The target was a polymerase beta nucleotidyltransferase domain-containing protein from Fusobacteriaceae.

Target sequence: MKEIKDIILEELSEIEKEIVYIFGSYAKGEATRSSDVDIAVYSLKDYDSFDFFLKAQNISKRIKREVDLVQLKQSSTVFQKEVIENGKVIFERSAIEREKFELLVFKKYSRLNEERKKIIENYGVEL

Starting nanobody, numbered sequentially along the chain: EVQLVESGGGLVQAGGSLGLSCSASGLTFSDSNMGWYRQAPGKQREFVARIDWLDNIKYADTVKGRFTISRDNAKNTVYLQMNSLKPEDTAVYYCSSEDFNYDDYWGQGTLVTVSS

Backbone model:
Amino acid sequence: MKEIKDIILEELSEIEKEIVYIFGSYAKGEATRSSDVDIAVYSLKDYDSFDFFLKAQNISKRIKREVDLVQLKQSSTVFQKEVIENGKVIFERSAIEREKFELLVFKKYSRLNEERKKIIENYGVEL
Amino acid sequence: EVQLVESGGGLVQAGGSLGLSCSASGLTFSDSNMGWYRQAPGKQREFVARIDWLDNIKYADTVKGRFTISRDNAKNTVYLQMNSLKPEDTAVYYCSSEDFNYDDYWGQGTLVTVSS
């Protein structure tokens, strides 16, 4: 029998992927029968969102669960940080390159927070 | 046919340590959520520890810090390392599995006796 991780990666074989994460309730150990399997793909290439939707449907049919499939490169820094911090890696082309990507996301997130703090100080707005 | 076979039970002094193993067959182990439960004489079976297919771990409050669950997918085996054992840990310990379709499977159990 093919493992669920192998099914996911087989259905993503046409994607030039650097990293694949599972995130959301499955990654947090909080999943129930009705939970989606949330999958994030980091690729250096951009893919059509409809193609990703079709791949999600094919995975869903094979693992018998609702599947959400997200292109991580196109996502916000806040979302990228959430996936990296709370997700589980199921594929990586290079561990060194993954660590570099993750570090870059954390640096961008830190810079974003410093900019928000500066705005708060200038206008007296409380977060 | 799914089979879960526990081993490693026995008699141990209070304060001692004991390692349990559960060997699984007839299932896709790497997709399974694995766990340990225990049942003391005259009591209901109670949750001890679980480790899911993505390695998220949960412990019962009564064993946190003393027990460690782990898995080896290459060997189709889940482990329970029990340290700082107390007489109240005396029970039959059962291995459990839940596959991705939420079907539950149980082993026959292994007896752990902790003497004072």

All structures and effects on binding described here were computed, and none was measured.

The first variant, Tyr102Phe in the binder's CDR3 loop, was predicted to boost binding. Tyrosine had hydrogen-bonded to the backbone of target Thr32 and Arg33 and rested against Arg33 and Arg65. Phenylalanine, which lacks the hydroxyl, lay against target Ala31, Thr32 and Arg33, while its own backbone bonded to Arg33. Close contact with a ring may have suited this loop better than bonds to a hydroxyl. The variant became the parent, the design on which further replacements were made.

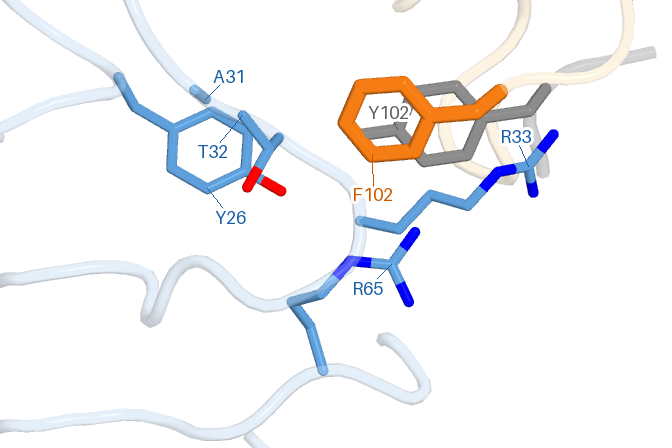
Tyr102Phe near target Ala31, Thr32, Arg33 and Arg65, with the old side chain gray, the new one orange and target residues blue. Throughout, dashed lines are the polar contacts of just the one model drawn; only those that persist from model to model count as bonds in the text.

Phe100Met, also in CDR3, was disfavored by the calculation. Phenylalanine had touched target Ile4, Tyr26 and Arg65. Methionine still reached Ile4 and Tyr26, and its backbone still bonded to Arg65, but it no longer packed against that arginine. A broad, flat ring probably filled this space better than a flexible chain, and Phe100 stayed.

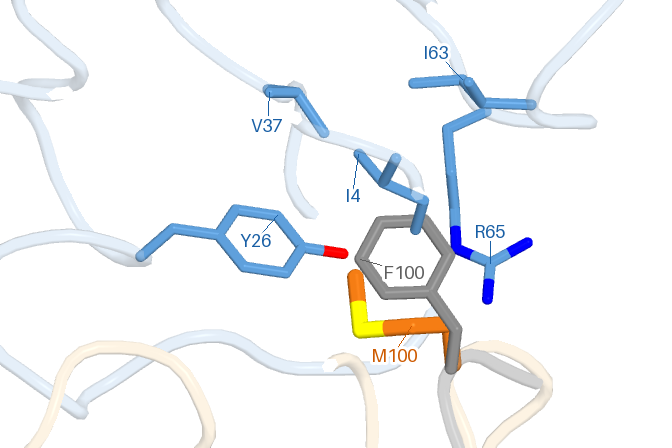
Phe100Met among target Ile4, Tyr26 and Arg65.

Ser30Ala and Asp31Asn, made together in CDR1, had a positive predicted effect. Alanine traded serine's hydrogen bond to target Glu3 for simple packing. Asparagine preserved aspartate's contacts with target Glu3 and Ile4, including the bond to the Ile4 backbone, and added a bond to the Lys2 backbone. Binder Thr28 also gained a hydrogen bond to the backbone of target Met1. An amide can donate hydrogen bonds where a carboxylate cannot, and removing a negative charge beside Glu3 may have helped, although neither replacement was tested alone. Both were carried into the new parent.

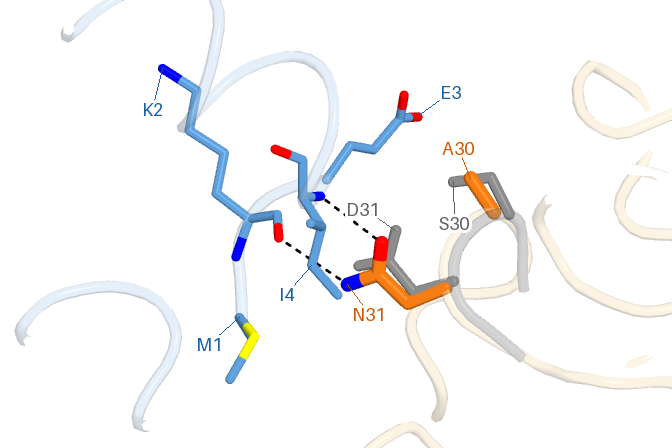
Ser30Ala and Asp31Asn beside target Met1, Lys2, Glu3 and Ile4.

Thr28Ile in CDR1 was predicted to be harmless, though no improvement. Isoleucine gave up threonine's hydrogen bond to the backbone of target Met1, leaned on Met1 instead and stayed against Glu3. The bond therefore seemed dispensable when packing took its place. The parent kept Thr28.

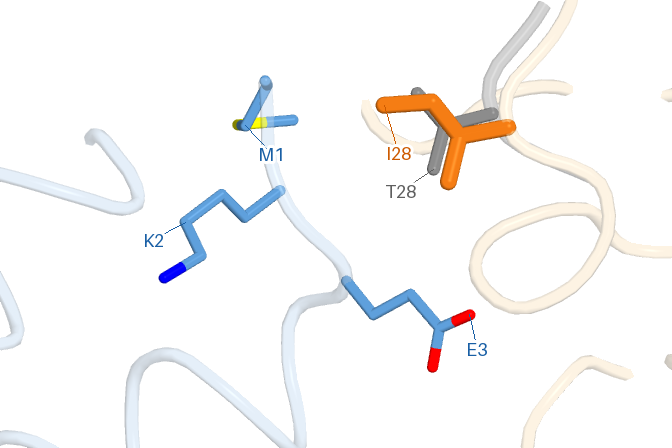
Thr28Ile beside target Met1, Lys2 and Glu3.

The calculation strongly disfavored Leu54Gln in CDR2. Leucine had sat against target Ile22, on a strand, and Tyr26, in a helix. The variant could not be placed reliably on the target, so its contacts were unknown. A polar amide was plausibly a poor match for this hydrophobic patch, and leucine was retained.

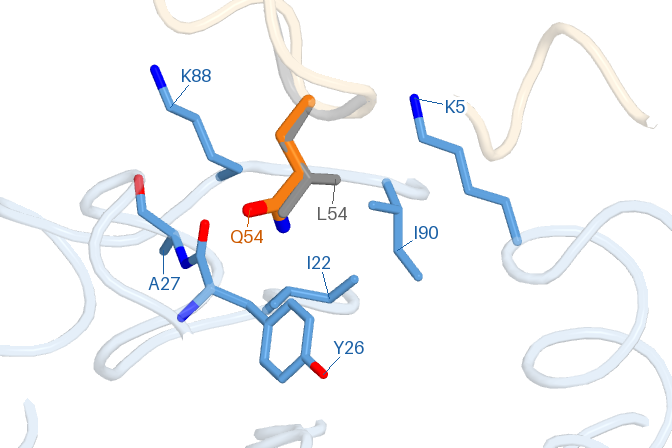
Leu54Gln, laid onto the parent's pose, near target Ile22, Tyr26 and Lys88.

Thr28Glu combined with Asn56Ser was predicted to diminish binding. Glutamate bonded to and touched target Met1 but lost contact with Glu3, whose like charge may have repelled it. In the parent's CDR2, Asn56 had hydrogen-bonded to target Lys88 and the backbone of Tyr26 and Ala27, while resting on Gly29. The shorter serine kept only the Ala27 bond, and binder Trp53 lost contact with target Ile22. Either replacement could have been responsible, and neither was kept.

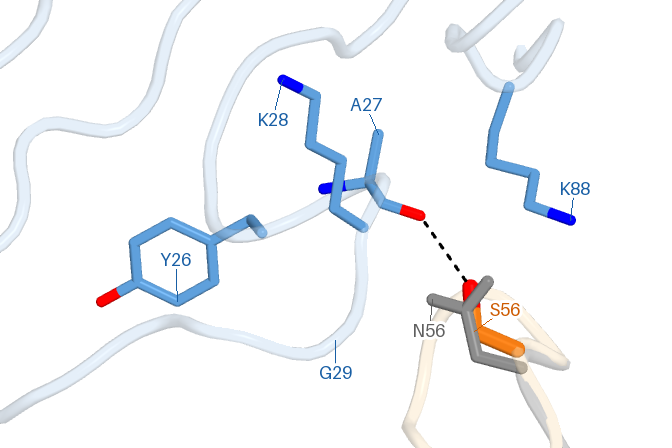
Asn56Ser near target Tyr26, Ala27, Gly29 and Lys88.

For Asn56Phe with Asn101Val, the predicted effect was strongly negative. Phenylalanine lay against target Lys28 and Gly29 but made none of asparagine's hydrogen bonds. In CDR3, valine preserved the bond from the binder's backbone to target Arg33, and neighboring Phe102 gained contact with target Arg65. The lost polar contacts at position 56 were the likelier cause, though the pairing left that unproven. The parent stood.

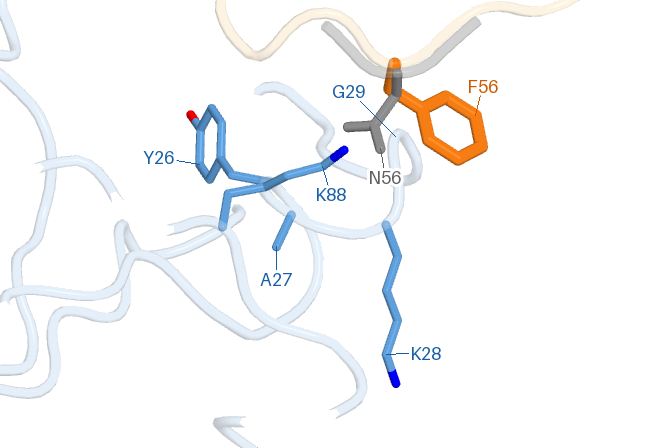
Asn56Phe near target Ala27, Lys28 and Gly29.

Asn31Thr in CDR1 was predicted to be very harmful. Threonine still touched target Glu3 and Ile4, but the hydrogen bonds to the backbone of Lys2 and Ile4 disappeared, as did the bond between binder Thr28 and target Met1. Packing alone was apparently not enough here: the short, branched side chain probably lacked the reach and geometry that let an amide hold the target's N-terminal backbone. Asn31 remained.

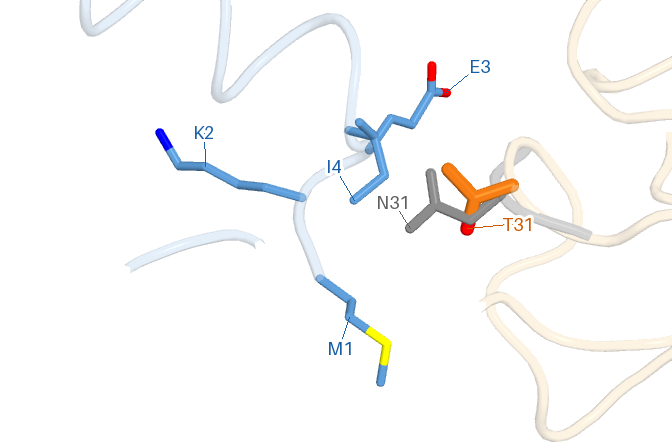
Asn31Thr beside target Met1, Lys2, Glu3 and Ile4.

Asp52Tyr in CDR2 left predicted binding about the same. Aspartate had only grazed target Tyr26 and Gly29, whereas tyrosine rested on Gly29 and bonded to its backbone. Binder Leu54 and Asn56 also came to lie against target Lys88. However, Asn56 lost its Gly29 contact and its hydrogen bonds to Tyr26 and Lys88. The gains seemed to be offset at this neighboring position, and the replacement was not adopted.

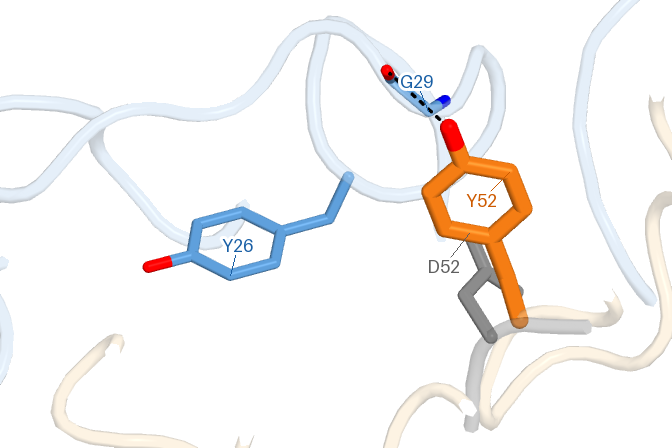
Asp52Tyr beside target Tyr26 and Gly29.

Back in CDR1, Thr28Tyr had a negative predicted effect. Like threonine, tyrosine bonded to the backbone of target Met1, but it packed against Met1 in place of Glu3. Since isoleucine had kept the Glu3 contact without the bond and done no harm, that contact looked the more valuable. The parent was unchanged.

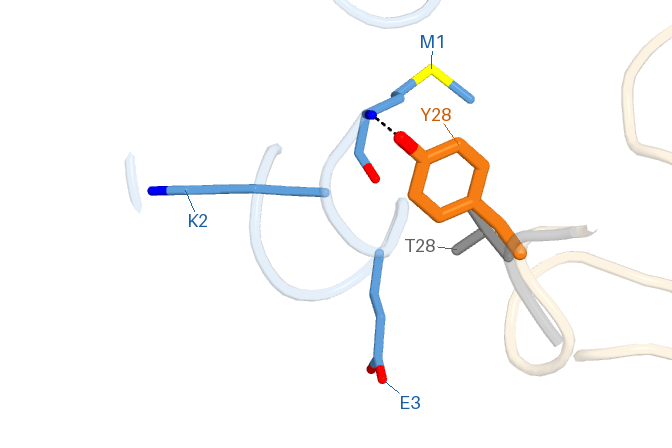
Thr28Tyr beside target Met1, Lys2 and Glu3.

Thr28Asn was predicted to diminish binding. Asparagine maintained the bond to the backbone of target Met1 but no longer touched Glu3. Because asparagine is small, bulk alone could not explain the pattern at this position. A side chain branched close to the backbone, as in threonine and isoleucine, may have fitted best against Glu3. Thr28 again stayed.

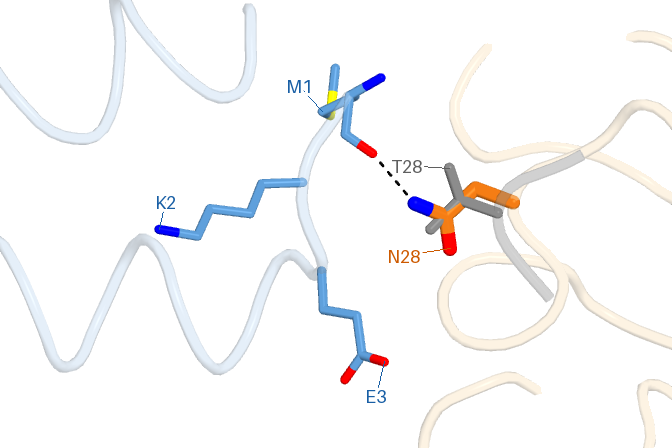
Thr28Asn beside target Met1, Lys2 and Glu3.

Pairing Thr28Ile with Asn101Asp was predicted to be neutral. Isoleucine again exchanged the hydrogen bond to target Met1 for packing and held on to Glu3. Aspartate kept the bond from its own backbone to target Arg33 and added a salt bridge with Arg65. As Thr28Ile alone had been neutral, the salt bridge apparently added little, perhaps because charged groups must shed water to pair. Neither replacement went forward.

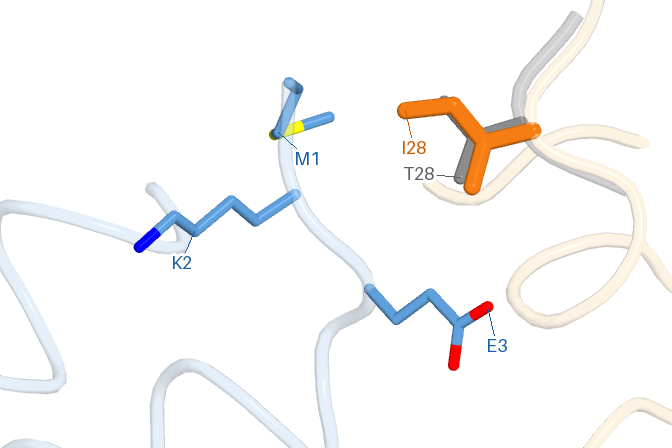
Thr28Ile, from the paired variant, near target Met1 and Glu3.

Asn56Arg was disfavored by the calculation. Arginine bonded to the backbone of target Lys28 and lay against Lys28 and Gly29, giving up asparagine's bonds to Tyr26, Ala27 and Lys88. The backbone of binder Trp53 gained a bond to target Lys5, and binder Leu54 reached Lys88, but Trp53 parted from Ile22. A long, positive side chain may have been ill suited to a site flanked by lysines. Asn56 was kept.

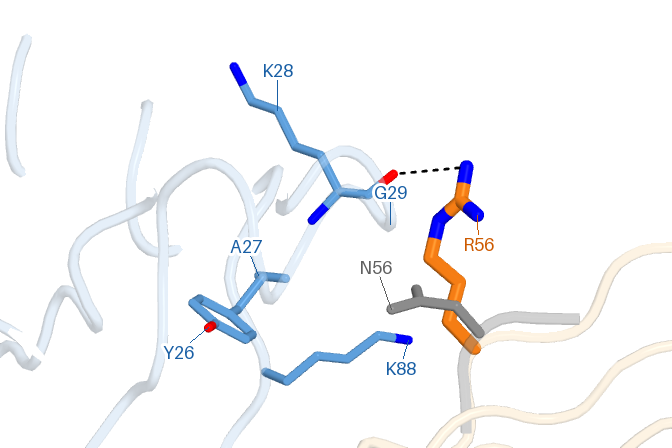
Asn56Arg near target Tyr26, Lys28, Gly29 and Lys88.

Phe102Trp in CDR3 made essentially no difference to predicted binding. Tryptophan covered target Thr32 and Arg33, as phenylalanine did in this parent, while the backbone of binder Asn101 lost its bond to Arg33. The larger ring seemed to be accommodated without finding new partners, so Phe102 remained.

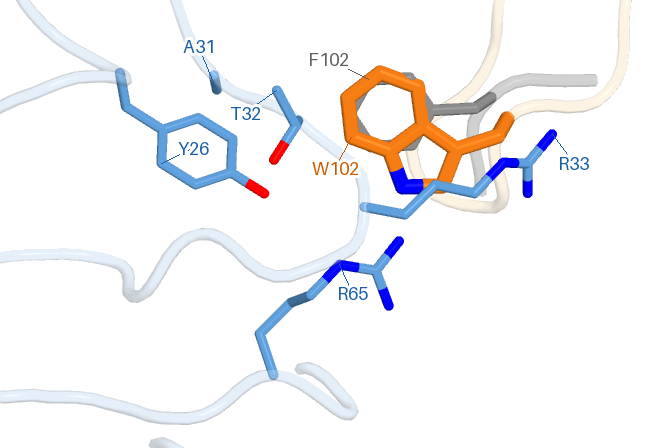
Phe102Trp near target Thr32, Arg33 and Arg65.

Asn31Arg together with Asn56Phe was predicted to diminish binding greatly. No trustworthy arrangement of the complex emerged, so contacts could not explain the result. Both asparagines had bonded to the target's backbone in the parent, and removing them plausibly loosened CDR1 and CDR2 at once, though their shares could not be separated. The variant was set aside.

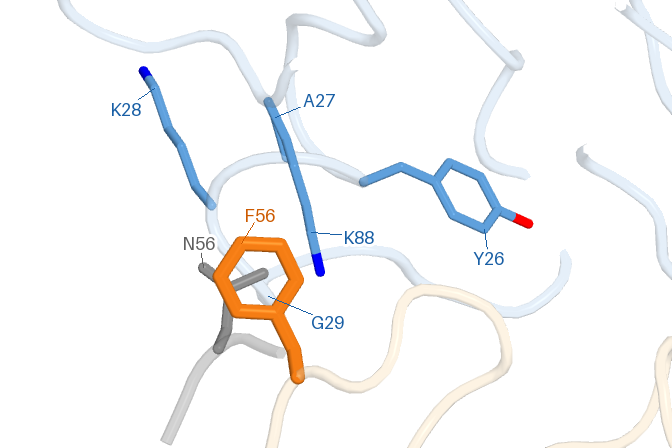
Asn56Phe shown with target Tyr26, Ala27, Gly29 and Lys88.

The best design overall carried Ser30Ala, Asp31Asn and Tyr102Phe. The calculation favored it strongly over the starting nanobody and modelled its interface with confidence.

Final sequence: EVQLVESGGGLVQAGGSLGLSCSASGLTFANSNMGWYRQAPGKQREFVARIDWLDNIKYADTVKGRFTISRDNAKNTVYLQMNSLKPEDTAVYYCSSEDFNFDDYWGQGTLVTVSS

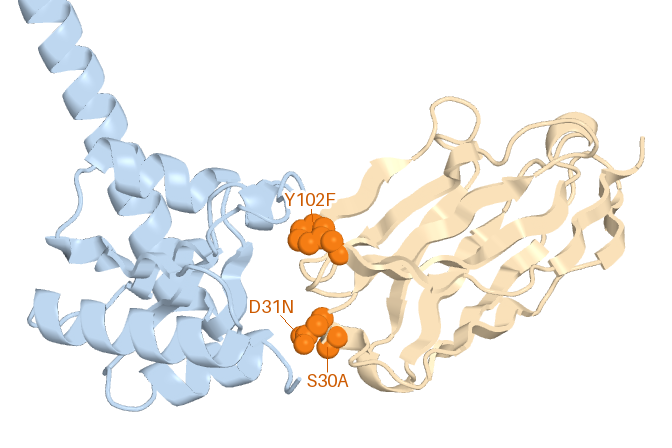
The final complex, with the target pale blue, the binder pale orange and the side chains changed by Ser30Ala, Asp31Asn and Tyr102Phe as orange spheres.

Against this target, the predictions favored a hydrophobic center flanked by hydrogen bonds to the target's backbone. Binder Trp53, Leu54 and Phe100 formed that center over target Ile4, Ile22 and Tyr26, with a nonpolar side chain preferred at 54 and a ring at 100; Trp53 was never varied. Asparagine was favored at binder position 31, alongside Ala30, to engage the backbone of target Lys2 and Ile4, and at 56 to engage that of Tyr26 and Ala27. Binder position 102 did best with phenylalanine or tryptophan against target Thr32 and Arg33, and position 28 with threonine or isoleucine against Glu3.

The predictions argued against glutamine at 54, methionine at 100, replacing the asparagines at 31 and 56, and side chains at 28 that lost contact with target Glu3. Extra contacts from tyrosine at 52 or aspartate at 101 brought no computed gain.